How does a small protein grip a surface made largely of loop? The site considered here, on a cell entry (Mce) related family protein from Streptomycetaceae, includes a stretch rich in glycine, alanine and proline, with few large side chains to hold. Aromatic, amide and charged groups lie around it, and any polar group that a binder buries needs a partner to replace the water it loses.

Target sequence: MNANPFNLRVIEEFRANGGAVGGEFAGTPLLLLTTRGARSGELRTTPLVYLPDADGRPHVFALNGGAPVAPAWYHNLRAHPESLRVELGGDAFPARAVEVTDPAEYEELWRRQTAAEPKFAAFRERAGRAIPVVRLERRG

Starting design, an 84-residue minibinder: MVKNVINYGDKELVGYGGFYADIGLIEPVDPNLLSKEERKAYVEFLKEEAKKIIKKLKIENPTYIIILEYDDKTEEITYKPEEI

In silico complex, binder last:
């Protein structure tokens, strides 16, 4: 399971309040992404900031807070793409990941995410790597 | 797991993958999924984030942080104190 105490608290609050998390996340759109560990095979749940597109489909950025390495959930998603689940609001569903590769769509998503959360621009610059943007779609 | 600790007085602030109060969504990265260069870059990133958190939270008299180090020879992770 996820060993990060901060994430565990966010997950508990998310689930208790239909997807709402207070404090520094008040008003921030969050989802929970469950992936299967790339090496361990254990399920791991990560709260993520998401950006919906015009059709309401959530997108997540493999930004890892501006770190120079991709987050574990992205590595896990790549290793076990069939084992994804999303919790969004009070809903929970199996998901599939579609990596956004079209340059125009990719940059438009970045423009919108940066407008909503200006610190994403600084994080992107600091990371110094191409940042995967992943659309999470309901499967089935 | 990458873990660090800012020690100040008799208190500790523990982060897993970083101290990101305003984003809060950092998942620890298994160092076995990273190259040697990536692990080194990640440790330097965590040091810089610790300095930001010290400033943001106005932590006075920080003494050291603990950075988890990956040993390529033994494939073990060890704690290494770093003075601030």
């Amino acid at each position: 399971m996820n060993a990060n105490p901060f994430n565990l608290r966010v997950i508990e609050e998310f689930r208790a309040n239909g997807g709402a998390v207070g404090g520094e996340f008040a008003g921030t759109p969050l989802l929970l992404l469950t992936t299967r560990g790339a090496r361990s095979g254990e399920l791991r749940t990560t709260p993520l900031v998401y950006l919906p597109d015009a059709d309401g489909r959530p997108h997540v950025f493999a930004l890892n807070g501006g770190a120079p390495v991709a987050p574990a959930w992205y590595h896990n998603l790549r290793a076990h793409p069939e084992s994804l689940r999303v919790e969004l609001g009070g809903d929970a569903f199996p998901a599939r990941a579609v990596e956004v590769t079209d340059p125009a769509e990719y940059e438009e998503l970045w423009r919108r995410q940066t407008a909503a959360e200006p610190k994403f621009a600084a994080f992107r610059e600091r990371a110094g790597r191409a940042i995967p943007v992943v659309r999470l779609e309901r499967r089935g | 797991m990458v873990k660090n600790v800012i020690n100040y007085g008799d208190k500790e602030l523990v982060g897993y993958g970083g101290f990101y109060a305003d984003i809060g969504l950092i998942e620890p990265v298994d160092p076995n999924l990273l190259s040697k260069e990536e692990r080194k870059a990640y440790v330097e990133f965590l040091k810089e984030e610790a300095k930001k958190i010290i400033k943001k939270l106005k932590i006075e008299n920080p003494t050291y942080i603990i950075i988890l180090e990956y040993d390529d020879k033994t494939e073990e992770i060890t704690y290494k104190p770093e003075e601030i």

All structures and binding outcomes here are computed predictions, and none comes from an experiment. Each variant is made from the best design so far, the incumbent, and compared with it. Substitutions always refer to the binder.

## Variant 1: F45E

F45E replaces an aromatic ring in the binder's first helix with a carboxylate. The starting design has no reliable placement on the target, so the ring's contacts are unknown. The variant ranks worse and is dropped. It cannot be placed either, and the loss of hydrophobic surface is only a possible cause.

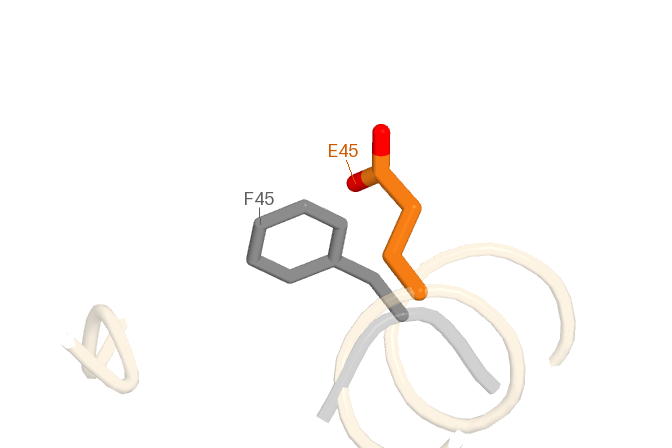
F45E, with the old binder laid onto the new pose, the old side chain gray and the new one orange; target residues, blue in these close-ups, are too distant to appear here. In every panel, a dashed line is a polar contact in that particular model; the text counts only contacts that most of the models share.

## Variant 2: V29S and L34K

Two nonpolar loop residues, neither with known contacts, become serine and lysine. Predicted affinity is lower, and the starting design stays. The binding mode remains uncertain, so the structure does not tell us which substitution is responsible, or why.

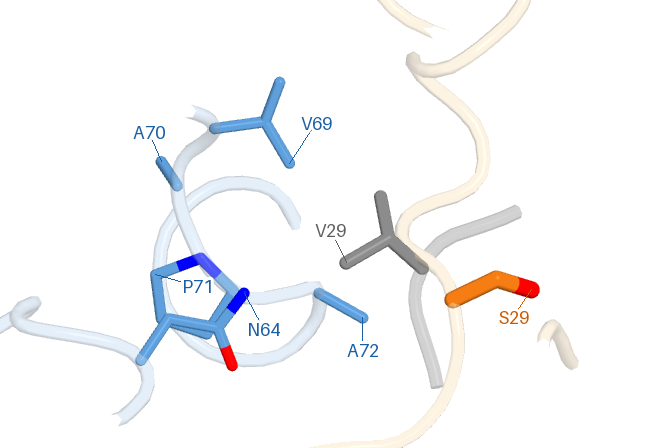
V29S, shown with target N64, V69, A70, P71 and A72.

## Variant 3: D22K

D22K reverses the charge of a loop residue that has no assignable target partner. The variant ranks about level with the incumbent and is not kept. With neither design reliably docked, this says little about what the position prefers in a complex.

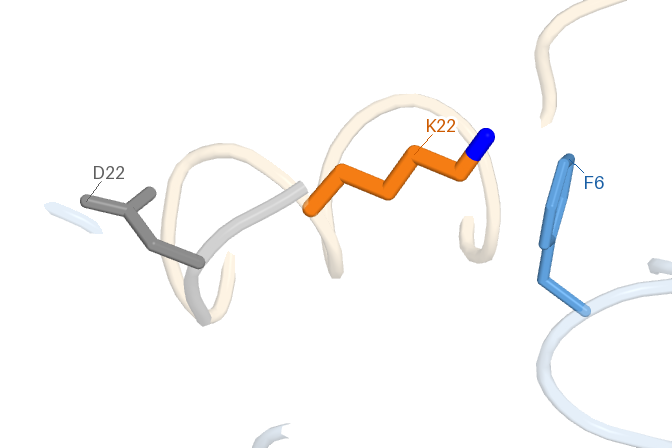
D22K near target F6, with the old binder laid onto the new pose.

## Variant 4: L33D

A loop leucine, whose contacts are likewise undefined, becomes a short, acidic aspartate. The result is a far better predicted binder and becomes the incumbent.

The binder now has a defined position, with its D33 just grazing target R39. A carboxylate plausibly suits the neighborhood of an arginine better than leucine does, although so light a contact does not fully explain so large a gain.

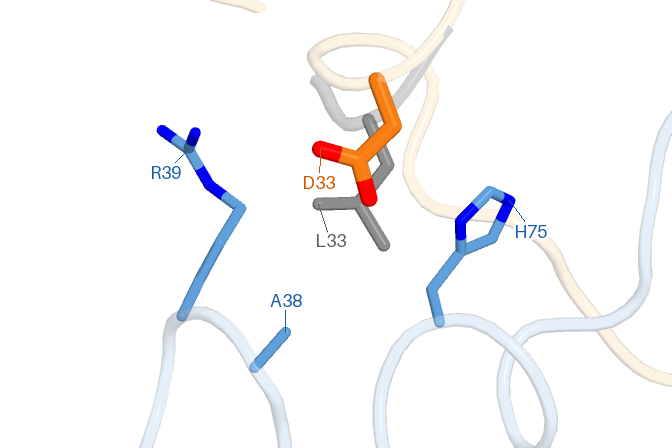
L33D with target A38, R39 and H75.

## Variant 5: I26N and V29L

I26N puts an amide where isoleucine brushes target N4, N7 and N64, while V29L enlarges a loop side chain resting on target V69. The pair scores below the incumbent and is set aside.

Binder N26 forms a backbone-mediated hydrogen bond with target N4, and binder L29 lies against target P71 and A72. The binder also shifts, separating its D22 from target K119 and its L25 from target F25. The new contacts may not repay those losses.

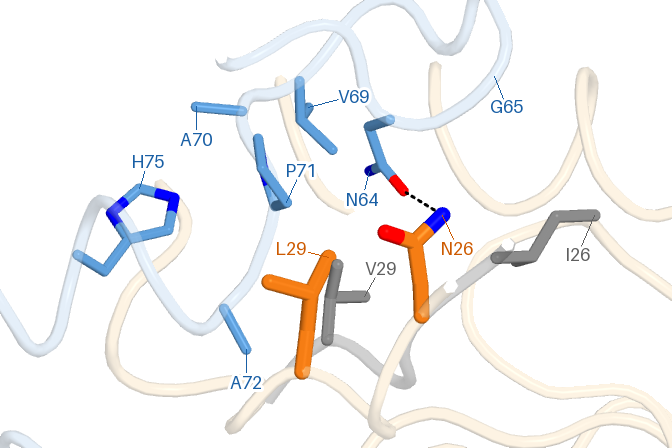
V29L and I26N, with target residues including N64, V69, P71 and A72.

## Variant 6: F45G

In the incumbent, the ring of F45 lies across target G66, A67, P68 and R126. F45G removes that side chain entirely. Predicted affinity is far lower, and phenylalanine stays.

The variant no longer docks reliably. A broad ring is well suited to covering a loop of small residues, and glycine both gives up that cover and tends to destabilize helices. The earlier result with glutamate also fits a need for nonpolar bulk here.

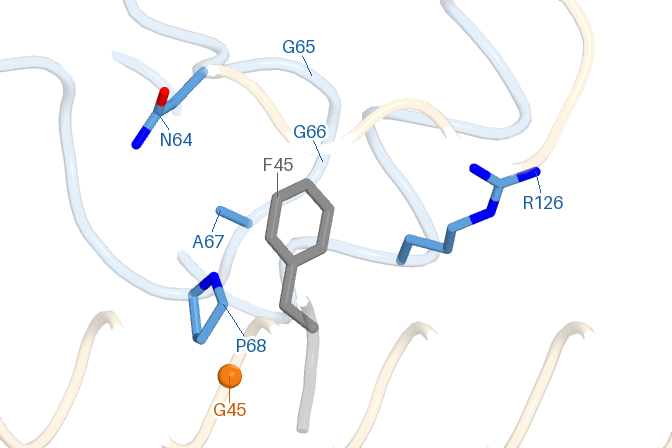
F45G beside target N64 through P68 and R126.

## Variant 7: D33Q and A41S

D33Q neutralizes the aspartate at the edge of target R39, and A41S adds a hydroxyl to a helix alanine seated against target P68. This variant ranks worse, so neither is kept.

Binder Q33 now leans on target H75, binder S41 still meets target P68, and binder E27 gains contact with target P71. Lost charge attraction or a hydroxyl against a nonpolar ring could each be the cost, and this pair cannot separate them.

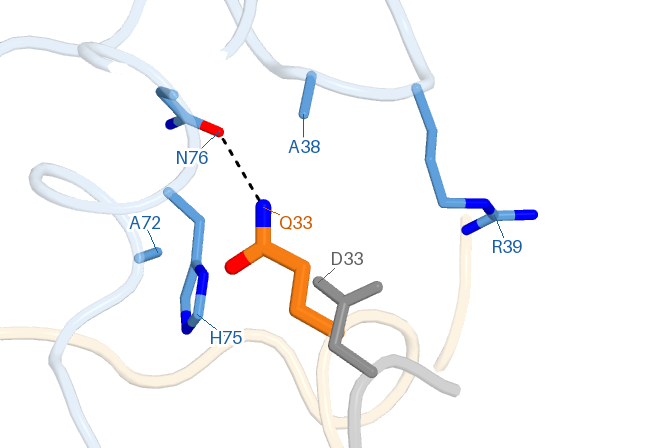
D33Q among target A38, R39, A72, H75 and N76.

## Variant 8: V5T

Binder V5, in the first strand, makes no persistent contact with the target. Threonine keeps its branched shape but swaps a methyl for a hydroxyl. The variant scores far below the incumbent and is discarded.

Its placement becomes uncertain, which interface contacts do not explain. Valine may help to hold the binder's own fold together.

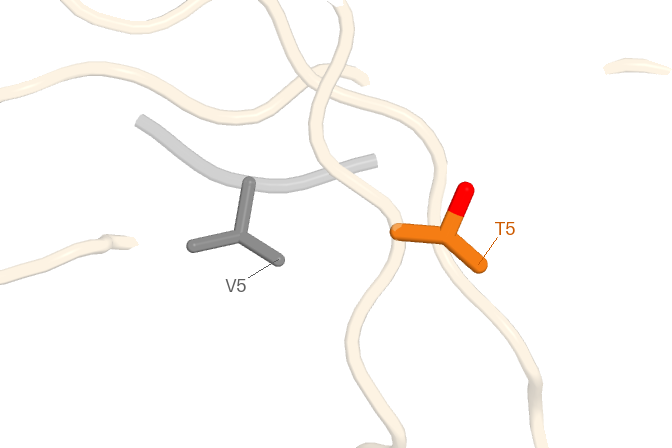
V5T, with the variant laid onto the earlier design's pose and no target residue near enough to draw.

## Variant 9: N32E

Binder N32 sits in a loop against target R39, and N32E makes it longer and negatively charged. Predicted affinity is higher, so the incumbent now carries L33D and N32E.

Binder E32 keeps the contact and adds a hydrogen bond to target R39 that involves the backbone. Elsewhere, binder L25 and E27 reach target L48, E27 also meets target P71, and binder D22 loses its contact and salt bridge with target K119. The gain may come from a closer fit of the whole loop, since E32 itself forms no salt bridge.

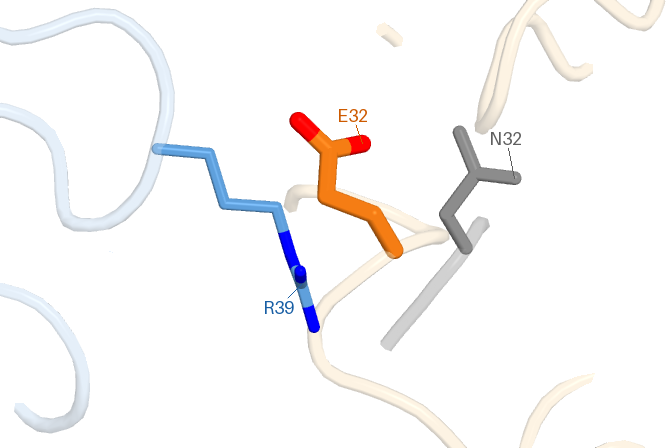
N32E next to target R39.

## Variant 10: V29L and E49K

V29L lengthens the valine that touches target V69, and E49K reverses the charge of a helix glutamate paired with target R126. This is a far poorer predicted binder, and the incumbent stands.

No dependable binding mode remains. Lysine would turn a salt bridge into repulsion, but leucine at position 29 has appeared in another lower-ranked pair, so either substitution may contribute.

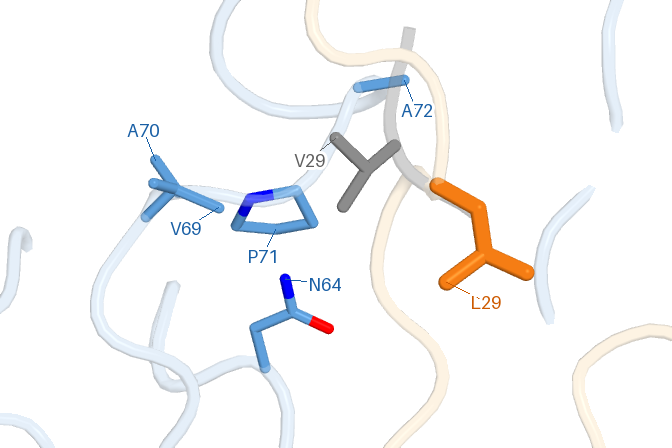
V29L with target N64 and V69 through A72, the variant laid onto the earlier design's pose.

## Variant 11: E48D

Binder E48, in the first helix, only skims target R126. E48D keeps the charge and removes one methylene. The variant ranks far worse and is dropped.

Binder D48 still skims the arginine, and binder Y16 even gains a backbone hydrogen bond with target N4, so the contacts do not account for the fall. One possibility is that aspartate supports a helix less well than glutamate.

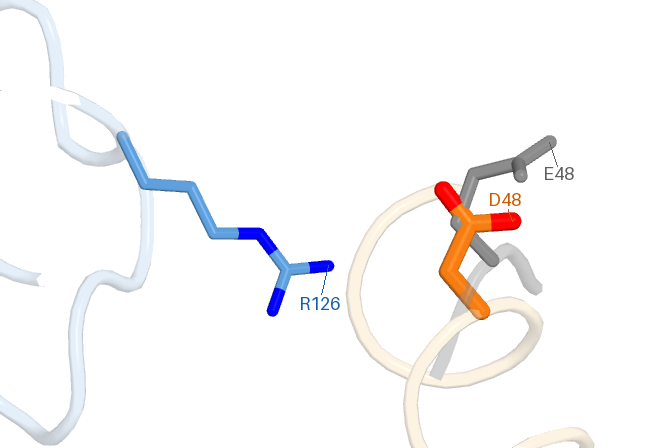
E48D alongside target R126.

## Variant 12: A41Y

A41Y puts a large aromatic group in place of the methyl that meets target P68. Predicted affinity is far lower, and alanine is retained.

The complex loses its defined arrangement. The binder's helix probably approaches the proline too closely to leave room for tyrosine. Nonpolar surface helps only where it fits.

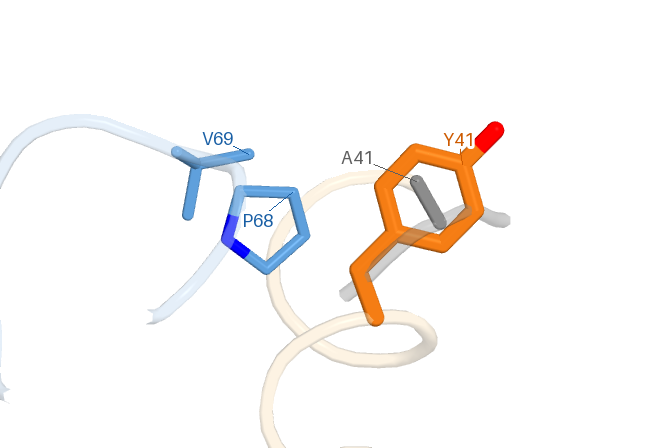
A41Y with target P68 and V69.

## Variant 13: I26S and E32N

In the incumbent, I26 rests on target N4 and F6 and shares a backbone hydrogen bond with target N7. I26S makes it small and polar, while E32N restores asparagine where glutamate touches and hydrogen-bonds to target R39. The variant scores above the incumbent and replaces it, leaving L33D and I26S as the differences from the start.

Binder S26 hydrogen-bonds to target N4 and keeps the bond to target N7. Binder N32 touches target R39 without a hydrogen bond. Binder Y16 gains a backbone bond to target N4, binder I23 meets target F123, and binder E27 leaves target P71. Because asparagine earlier ranked below glutamate at position 32, serine's pairing with the target amide is the likelier benefit, though it is not tested alone.

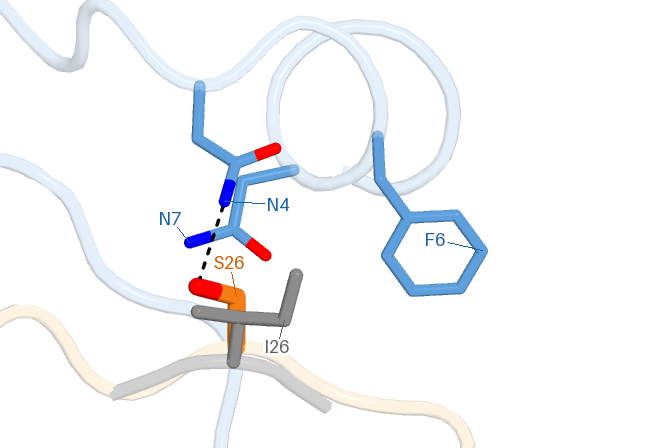
I26S with target N4, F6 and N7.

## Variant 14: N32W

N32W replaces the asparagine lying against target R39 with an indole. It gives a far poorer predicted binder and is not carried forward.

The binder can no longer be placed with confidence. Tryptophan can stack on arginine, but here it may be too bulky for a loop position that accommodates the slimmer, polar asparagine and glutamate.

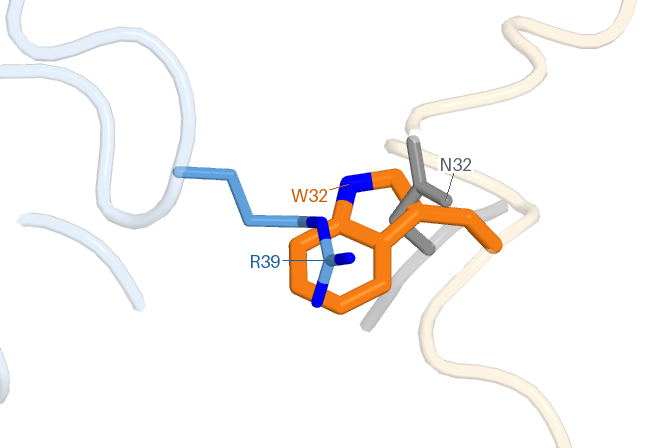
N32W near target R39, with the variant laid onto the earlier design's pose.

## Variant 15: Y16Q

Binder Y16, in the second strand, lies against target N4 and shares a backbone hydrogen bond with it. Y16Q exchanges the ring for a flexible amide. The variant ranks far worse, so tyrosine stays.

Binder Q16 finds no lasting partner, the binder moves, and its D22 loses a backbone hydrogen bond with target K119. The rigid ring probably helps to set the binder's orientation on the target.

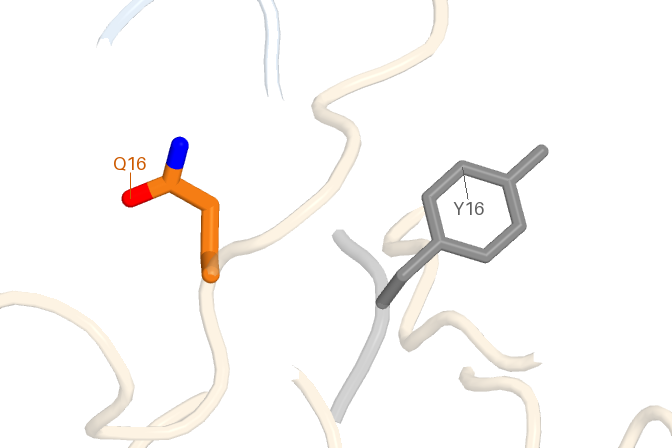
Y16Q, with the old binder laid onto the new pose and no target residue within drawing range.

## Variant 16: G24V and E38W

G24V adds a branched side chain to a loop glycine in light contact with target F6, E24 and F25. E38W enlarges a helix residue that sits against target V69. Together they score far below the incumbent, and both are dropped.

The docking becomes unreliable. Valine may forbid a backbone shape open to glycine, or tryptophan may crowd the target loop, but neither effect is isolated.

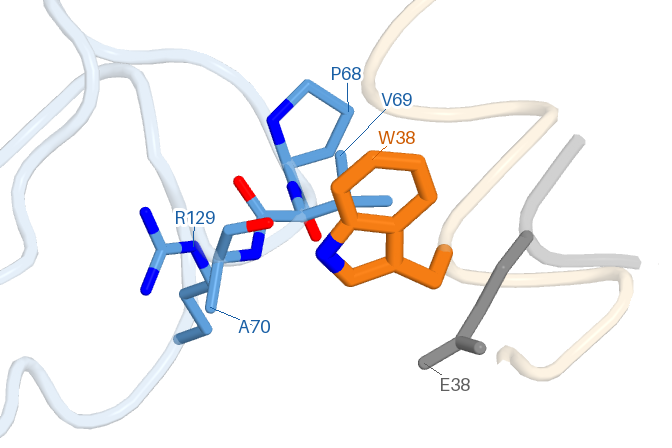
E38W with target P68, V69, A70 and R129, the variant laid onto the earlier design's pose.

## Variant 17: N32E and E48Q

N32E brings glutamate back to the position touching target R39, and E48Q neutralizes the helix residue at the fringe of target R126. Predicted affinity is far lower, and the incumbent is unchanged.

Binder E32 adds a salt bridge and a backbone hydrogen bond to target R39, and binder S26 gains a backbone bond to target N4. However, binder Q48 loses touch with the target, and hydrogen bonds from binder D22 to target K119 and binder E27 to target W73 disappear. Since N32E alone helped and E48D alone hurt, suspicion falls on E48Q, although N32E may behave differently alongside S26.

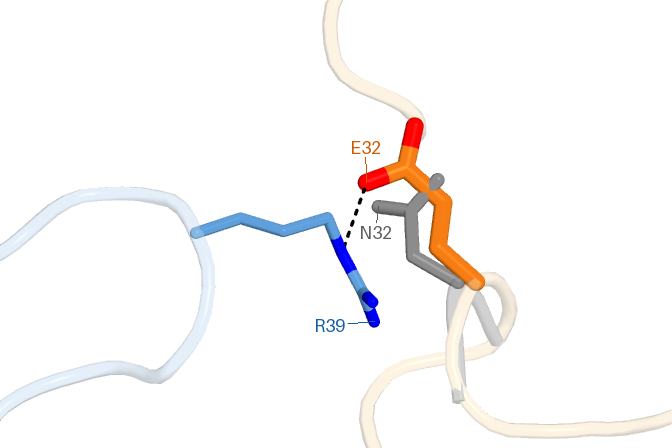
N32E shown with target R39.

## Variant 18: I23E and V43I

I23E puts a charge on a loop residue that contacts target F123. V43I slightly enlarges a helix residue with no regular target partner. The variant ranks better and becomes the incumbent.

Binder E23 only brushes target F6, and binder I43 still has no steady partner. Binder D30 gains a salt bridge with target R39, while backbone hydrogen bonds from binder Y16 to target N4 and binder D22 to target K119 are lost. A resettled loop or better packing within the binder could explain the gain, and neither substitution can claim it alone.

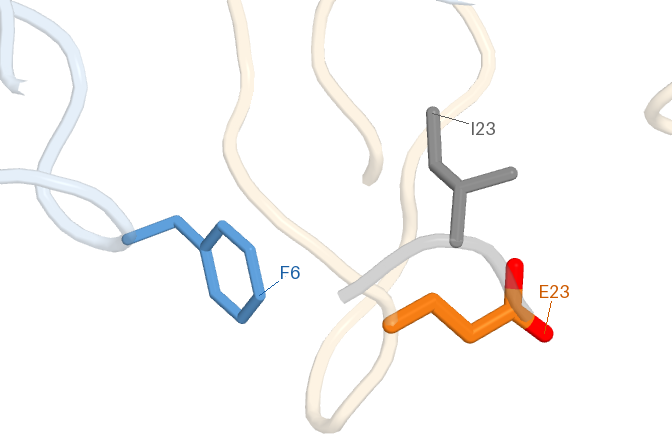
I23E near target F6, with the old binder laid onto the new pose.

## What the predictions favor

The best design is variant 18, which carries I23E, I26S, L33D and V43I and is a far better predicted binder than the start.

Final sequence: MVKNVINYGDKELVGYGGFYADEGLSEPVDPNDLSKEERKAYIEFLKEEAKKIIKKLKIENPTYIIILEYDDKTEEITYKPEEI

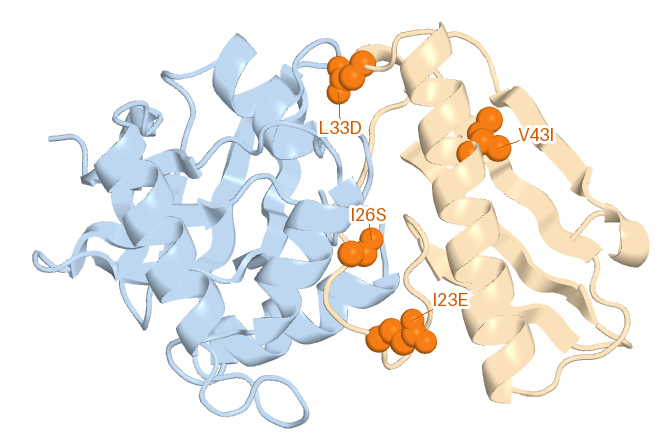
The whole final complex, with the target pale blue, the binder pale orange and the side chains that differ from the start as orange spheres.

In this confidently modelled interface, the predictions favor close nonpolar cover for the target loop from G66 to V69. The binder supplies a broad ring at F45, a small side chain at A41 against target P68, and Y42 over target A67 and V69. Binder V29, L34 and E38 also gather around target V69.

Near the target's arginines, they favor acidic side chains. Binder D30, D33 and D71 form salt bridges with target R39, with asparagine or glutamate accommodated beside it at position 32. Binder E49 pairs with target R126, and glutamate is preferred at position 48 despite its slight contact. Binder K52 places a like charge near that arginine, a possible liability that remains untested.

Around the target's N-terminal segment, the favored arrangement is an aromatic binder Y16 against target N4 and P5, with a small, polar binder S26 hydrogen-bonding to target N4 and N7. In the same binder loop as S26, L25 covers target V10, F25 and P47, E27 hydrogen-bonds to target W73, and P28 pairs backbone to backbone with target A72.

The predictions argue against removing the rings at binder positions 16 and 45, placing large aromatics at 32 or 41, and shortening E48. Less directly, through paired substitutions, they argue against altering V29 or giving up the acids at 33, 48 and 49. They also favor keeping binder V5 nonpolar, even though it lies outside the interface.